User: The target is a DinB-like domain-containing protein from Bacillales.

Target sequence: MENAAERLKHLLHAVPEQFGRMSEAEVSERPMPDKWSPKEALGHLCDSAVNNLPRFIKIQYEKQPYVLVPYDQDQWVALQDYQNTPAEEILNLWSGLNNWILKAIEKIPAEKLSFPCVTVHQETKSLQWLIDDYVEHMEYHLNRQILKNNV

Starting minibinder: MPTFAQLAELEEAAERLLATAPLSDDDRAFFEDFLRRAEMYGNSDGGQYADLLPVPEIEAAIERVRAQ

Here is the predicted structure of the unmutated complex.
């Protein structure tokens, strides 16, 4: 089983190749009026990066346990207007944010991976769990909504 | 509580059955409702809607329909 950093590194190479083969029309199409297009879903992954990078940093130095504060994913996607943004710009943002997150994750000392955080469900989890969850969430959207190749 | 990988597997199974199986009206409505809830869960931060997903029930329905 690959660790989260190795999985993220793989995605940083694979996603630009696979998403870049999709046309602007393909990535702009919402499967249903109330569902995200592939561009909007990739934009959601950018929003996820922006909201999680501070968590990865702050857990290491803030008073324990770190309390996870959720954000409104639908409002973020709507206000960012990814649907009307060129696909290449969203991909470049995703790549830049995740290259930065990869560097941040790789620098975390092993002893800090057990640092506690509290979820919205009042469960205590570790920084390691949060990193794993971040990558698993990314893979979910990539496979279900963005690339749709299931390979 | 499902992992994102388990969630994806359940969603794919439900979608395949909706597309290919002869479903009762009740089963069709249940699979469609599950997919709406699963999307809310998948879009959420940290799986905060996990208690809203009827995982044992959808697993049972998938197995029942596949056995037909």
């Amino acid at each position: 089983m690959e660790n989260a950093a190795e999985r993220l590194k793989h995605l940083l190479h694979a996603v630009p190749e696979q998403f870049g083969r999709m046309s602007e029309a393909e990535v702009s199409e919402r499967p249903m009026p109330d569902k995200w297009s592939p561009k909007e879903a990739l934009g959601h992954l950018c929003d996820s990066a922006v909201n999680n990078l501070p968590r990865f940093i702050k857990i290491q130095y803030e008073k324990q346990p770190y309390v996870l504060v959720p954000y409104d994913q639908d409002q973020w996607v709507a206000l960012q207007d990814y649907q009307n943004t060129p696909a290449e710009e969203i991909l470049n943002l995703w790549s830049g944010l995740n290259n930065w997150i990869l560097k941040a994750i790789e620098k975390i000392p092993a002893e800090k991976l057990s640092f506690p955080c509290v979820t919205v469900h009042q469960e205590t989890k570790s920084l390691q769990w949060l990193i794993d969850d971040y990558v698993e969430h990314m893979e979910y959207h990539l496979n279900r909504q963005i690339l749709k190749n299931n390979v | 509580m499902p992992t994102f990988a388990q969630l994806a597997e359940l969603e794919e199974a439900a979608e395949r059955l909706l597309a290919t199986a002869p479903l009762s009206d009740d089963d069709r409505a249940f699979f469609e409702d599950f997919l709406r809830r699963a999307e809310m869960y998948g879009n959420s931060d940290g799986g905060q809607y996990a208690d809203l997903l009827p995982v044992p029930e959808i697993e049972a329905a998938i197995e029942r329909v596949r056995a037909q």

Reply: All structures and effects on binding here are computed predictions, not measurements.

User: What does A8I+N43F do to the binder?

Reply: Computed binding goes down sharply, and the binder can no longer be placed reliably. A8 lay against target Y140, while N43 rested on target W36 and made a backbone hydrogen bond to target Q73. Either larger side chain may crowd its site, but the trial cannot separate them.

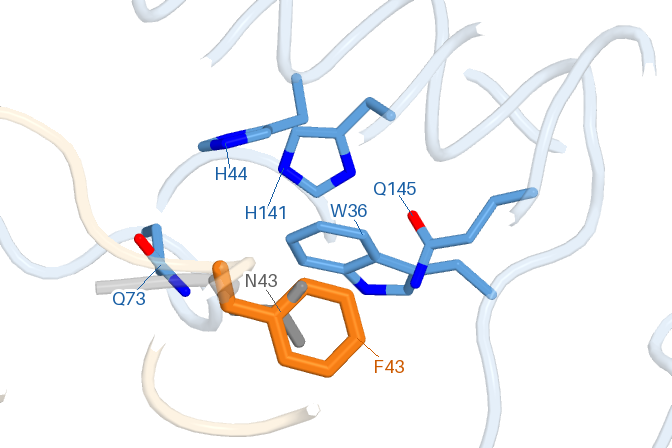
N43F near target W36, H44 and Q73, with the old side chain gray, the new one orange and target residues blue. Only one of the repeated predictions is pictured each time, with dashes for its possible hydrogen bonds; only those that persist from model to model count as bonds in the text.

User: What about Y49G+E57R?

Reply: The pair is predicted to be beneficial and becomes the parent. Position 49 only grazes target H121 before and after, and 57 has no lasting target contact. Binder Q48, however, trades its contact with target V120 for hydrogen bonds to target Q73 and the Y71 backbone. That rearrangement may explain the gain, though neither substitution can be credited alone.

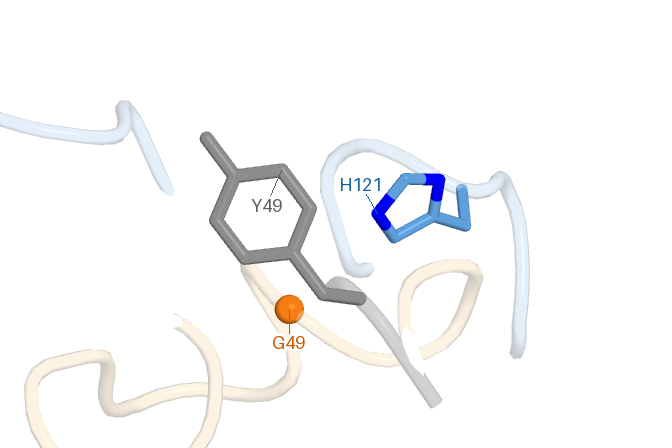
Y49G beside target H121.

User: And L7F, in the first helix?

Reply: Computed binding goes down. L7 sat against target Y140, whereas phenylalanine only brushes it, and binder A8 loses contact with target R144. The bulky ring may disturb how this helix lies on the target.

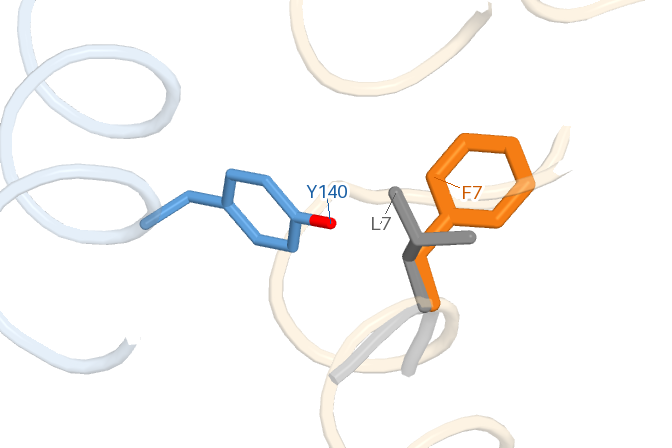
L7F beside target Y140.

User: How does L7V compare?

Reply: Computed binding goes up, and V7 is carried forward. Valine also only brushes target Y140, so close contact from this position seems unnecessary. A compact hydrophobic residue may let the helix settle better, though the contacts do not show why.

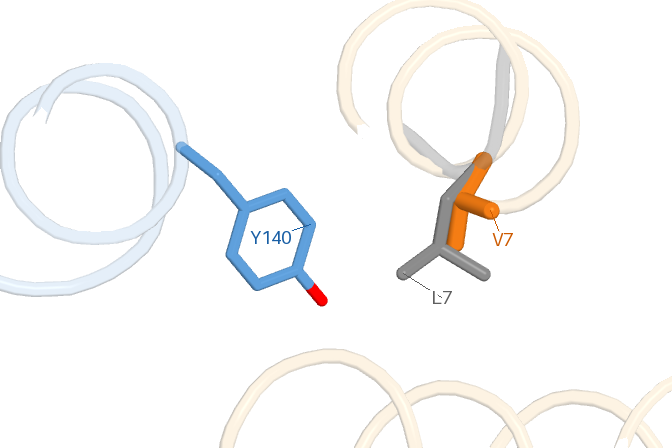
L7V beside target Y140.

User: What happens with E11D+A50V?

Reply: It is predicted to be strongly deleterious. D11 keeps the hydrogen bond to target Y140 and the salt bridge to target R144, but the shorter side chain no longer lies against the tyrosine. V50 loses the contact alanine had with target H121. Either loss could matter, and new contacts from binder V7 and G47 do not compensate.

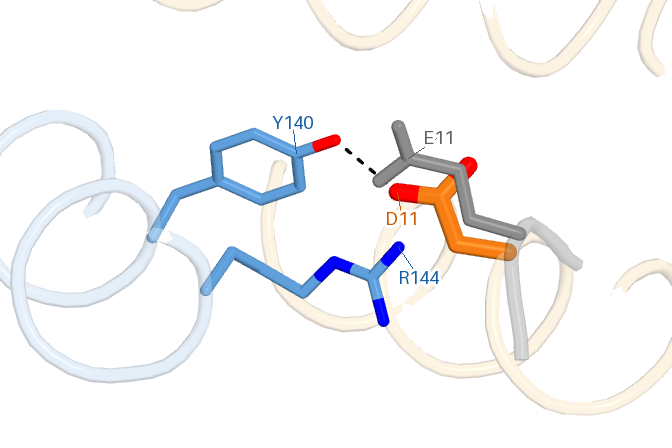
E11D with target Y140 and R144.

User: What does E12D do?

Reply: Computed binding falls steeply, so the parent stands. E12 hardly reached target R144, while D12 forms a salt bridge with it, so the contacts do not explain the drop.

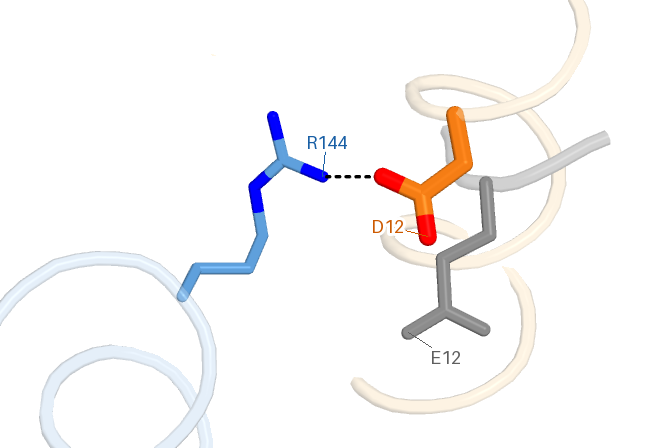
E12D beside target R144.

User: And the combination E12D+F34L?

Reply: This is predicted to be beneficial, and both substitutions enter the parent. D12 again pairs with target R144, and position 34, in the second helix, has no stable target contact as either residue. Only F34L distinguishes this trial from the previous one, so it makes the difference in this background, perhaps through the binder's internal packing.

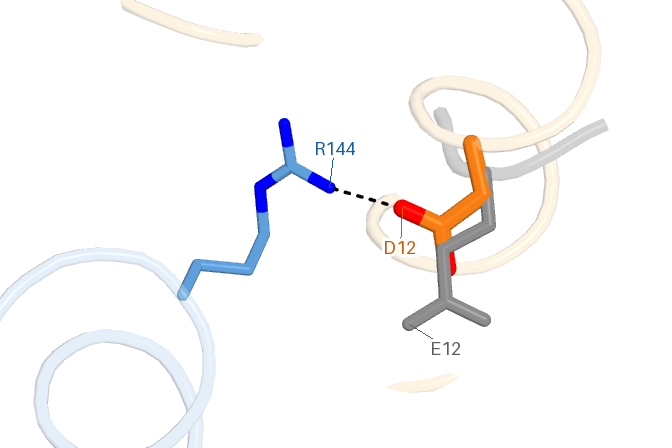
E12D, from the paired substitution, beside target R144.

User: What about D12E+M40R+L52E+V55A?

Reply: Computed binding goes up, making this the parent. Restoring E12 gives up that position's salt bridge to target R144, so the bridge is evidently dispensable. Positions 40, 52 and 55 make no persistent target contact before or after. They become charged or smaller, which might suit the binder's fold or surface, but the contacts identify no cause.

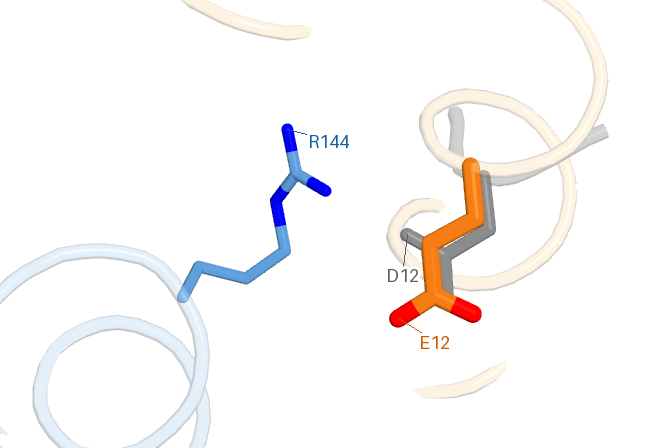
D12E beside target R144.

User: How does E39D fare, in the second helix?

Reply: The prediction is strongly deleterious. E39 lay along target K35 and formed a salt bridge with it. D39 keeps the bridge and picks up target Y140 and Q145, but the binder shifts. Binder M1 leaves target W129, and binder D45 and G46 lose hydrogen bonds to target S48 and D133, respectively. The shorter acid may hold its charge partner at the expense of the wider fit.

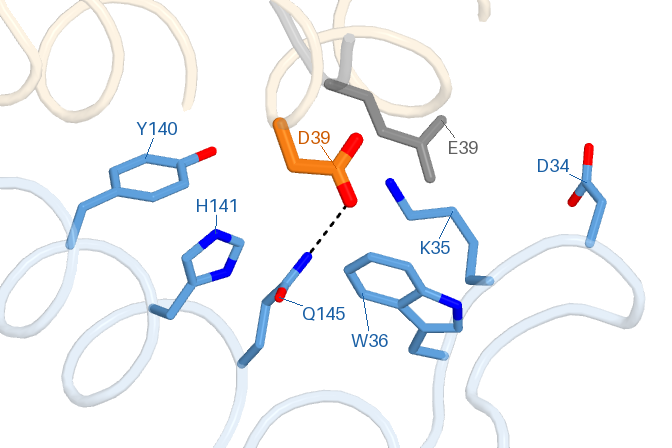
E39D with target K35, W36, Y140 and Q145.

User: What does V7S+E15L give?

Reply: Computed binding drops a long way, leaving no dependable binding arrangement. V7 only skimmed target Y140, but E15 had a salt bridge to target R144 that leucine cannot make. Losing it is a plausible cause, though polar serine could also weaken the first helix.

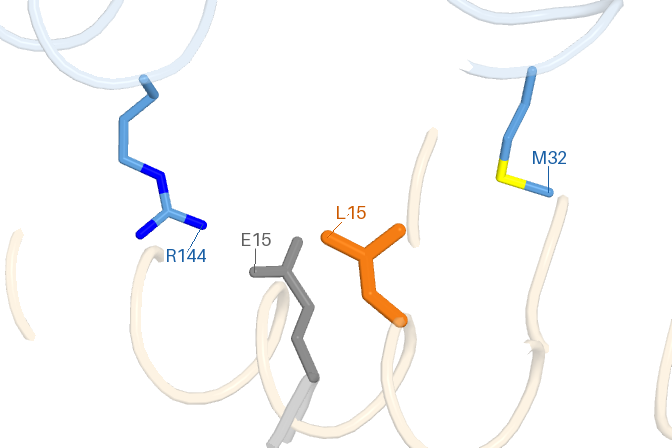
E15L near target M32 and R144.

User: And F4M+G42D+D45N+Q48E?

Reply: Together they are predicted to be highly deleterious, and the binder's position becomes uncertain. F4 rested against target E136, H137 and Y140, and the G42 backbone hydrogen-bonded to target H137 and H141. D45 paired with target R55 and hydrogen-bonded to target S48, N52 and Y71, while Q48 bonded to target Y71, Q73 and H121.

The substitutions remove an aromatic ring, add bulk at a close approach, neutralize a paired charge and replace a hydrogen-bond donor with an acid. Any of these could be responsible.

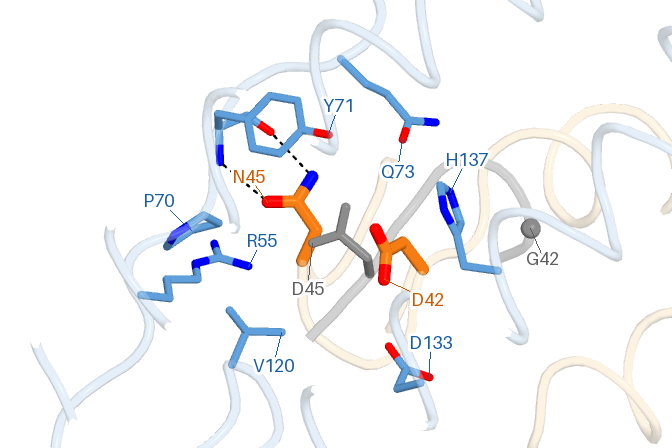
D45N and G42D among target R55, Y71, D133 and H137.

User: What if the charge is reversed with E11K?

Reply: Computed binding goes down. Lysine still hydrogen-bonds to target Y140 but no longer lies against it, and the salt bridge to target R144 gives way to neighboring positive charges. Binder A8 also loses that arginine, although binder E12 now pairs with it. Position 11 appears to need both the charge and the shape of glutamate.

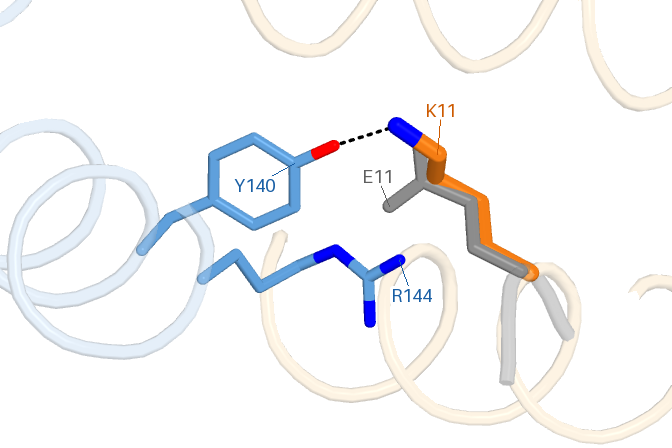
E11K with target Y140 and R144.

User: What about E15I+S44D+Q48M+D51E?

Reply: A large fall in computed binding follows, with no trustworthy placement of the binder. Isoleucine cannot keep E15's salt bridge to target R144, and methionine cannot replace Q48's side-chain hydrogen bonds to target Y71 and Q73. S44 lightly touched target Q73 and H137, and D51 leaned on target H121. The lost polar interactions are likely suspects, but none is tested alone.

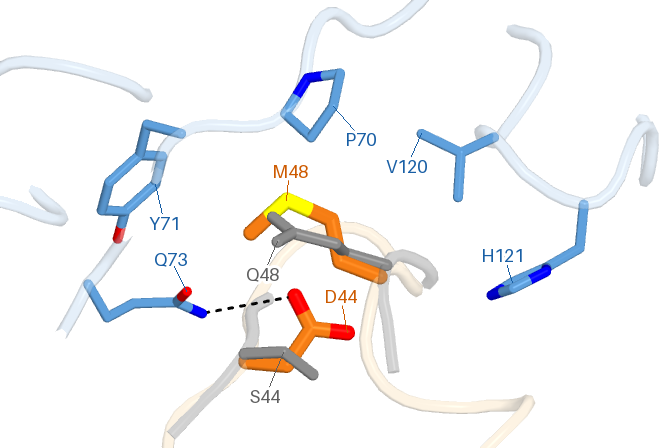
Q48M and S44D near target P70, Y71, Q73 and H121.

User: How does E12R turn out?

Reply: It is predicted to be neutral, so E12 stays. Arginine puts a positive charge near target R144, which glutamate only grazed. Charge seems to matter much less here than at binder position 11, probably because 12 sits at the interface's edge.

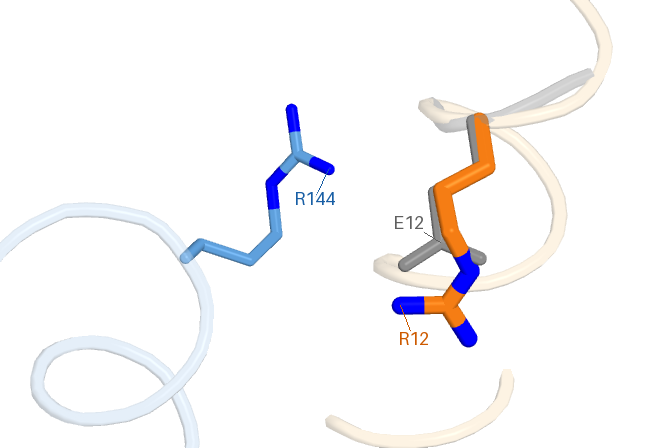
E12R beside target R144.

User: And G46T, in the loop after the second helix?

Reply: Computed binding goes down markedly. The G46 backbone hydrogen-bonded to target D133. Threonine loses that bond and makes only glancing contacts with target residues including N52, R55, W129 and L130. Other binder contacts rearrange too, with M1 leaving target W129 and N43 switching its backbone bond from target H44 to Q73. The loop probably relies on glycine's small size or backbone freedom.

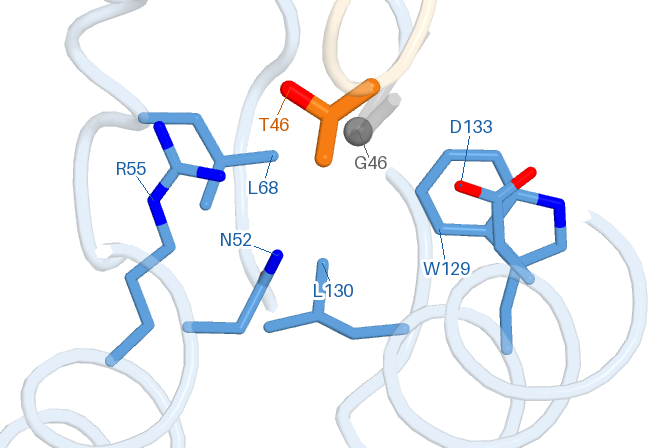
G46T among target N52, R55, L68, W129, L130 and D133.

User: What does A5K do?

Reply: Computed binding is essentially unchanged, and the parent is kept. Neither residue engages the target consistently, so this first-helix position probably has room for a long, charged side chain.

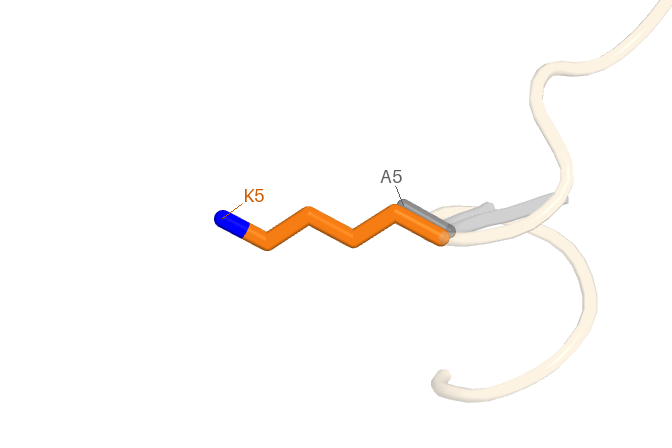
A5K, with no target residue close enough to be drawn.

User: And E12Q+E39Y?

Reply: The pair is predicted to be deleterious. Q12, like glutamate, hardly touches target R144. Y39 stays against target K35 and hydrogen-bonds to the target W36 backbone, but loses the salt bridge. Since position 12 tolerated arginine, E39Y is the likelier cause, though it is not isolated.

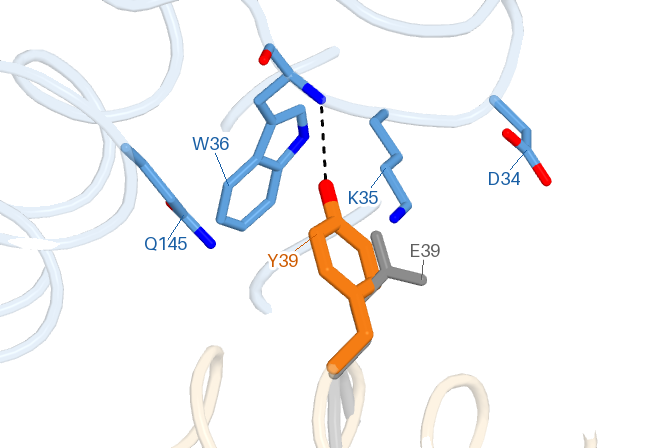
E39Y near target D34, K35, W36 and Q145.

User: Which design is best overall, and what does this target want?

Reply: The best is the parent established by D12E+M40R+L52E+V55A. It differs from the start by L7V+F34L+M40R+Y49G+L52E+V55A+E57R, with far higher computed binding and a confidently modelled interface.

Final sequence: MPTFAQVAELEEAAERLLATAPLSDDDRAFFEDLLRRAERYGNSDGGQGADELPAPRIEAAIERVRAQ

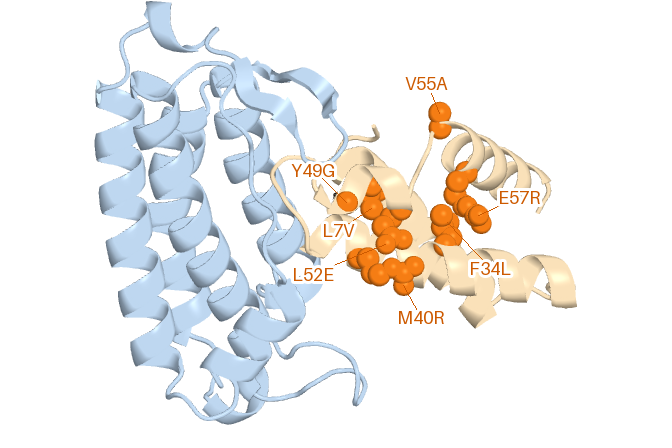
The final complex, with the target pale blue, the binder pale orange and side chains that differ from the start as orange spheres.

The predictions favor a first helix with aromatic F4 and small A8 against target Y140, and glutamates at 11 and 15 pairing with target R144. In the second helix, they favor the long acid E39 against target K35, G42 close to target H137 and H141, and N43 on target W36. Beyond it, they favor acidic D45 at target R55, G46 beside target D133, and the Q48 amide bonding to target Y71 and Q73. Of these, only E11, E39 and G46 are tested by single substitutions, so the others are less certain.

The predictions argue against a bulky aromatic at binder position 7, a positive charge at 11, a shorter acid at 39 and a branched side chain at 46. The predicted gains come with compact V7 and changes at positions with little target contact, while an added salt bridge alone is no guarantee of improvement.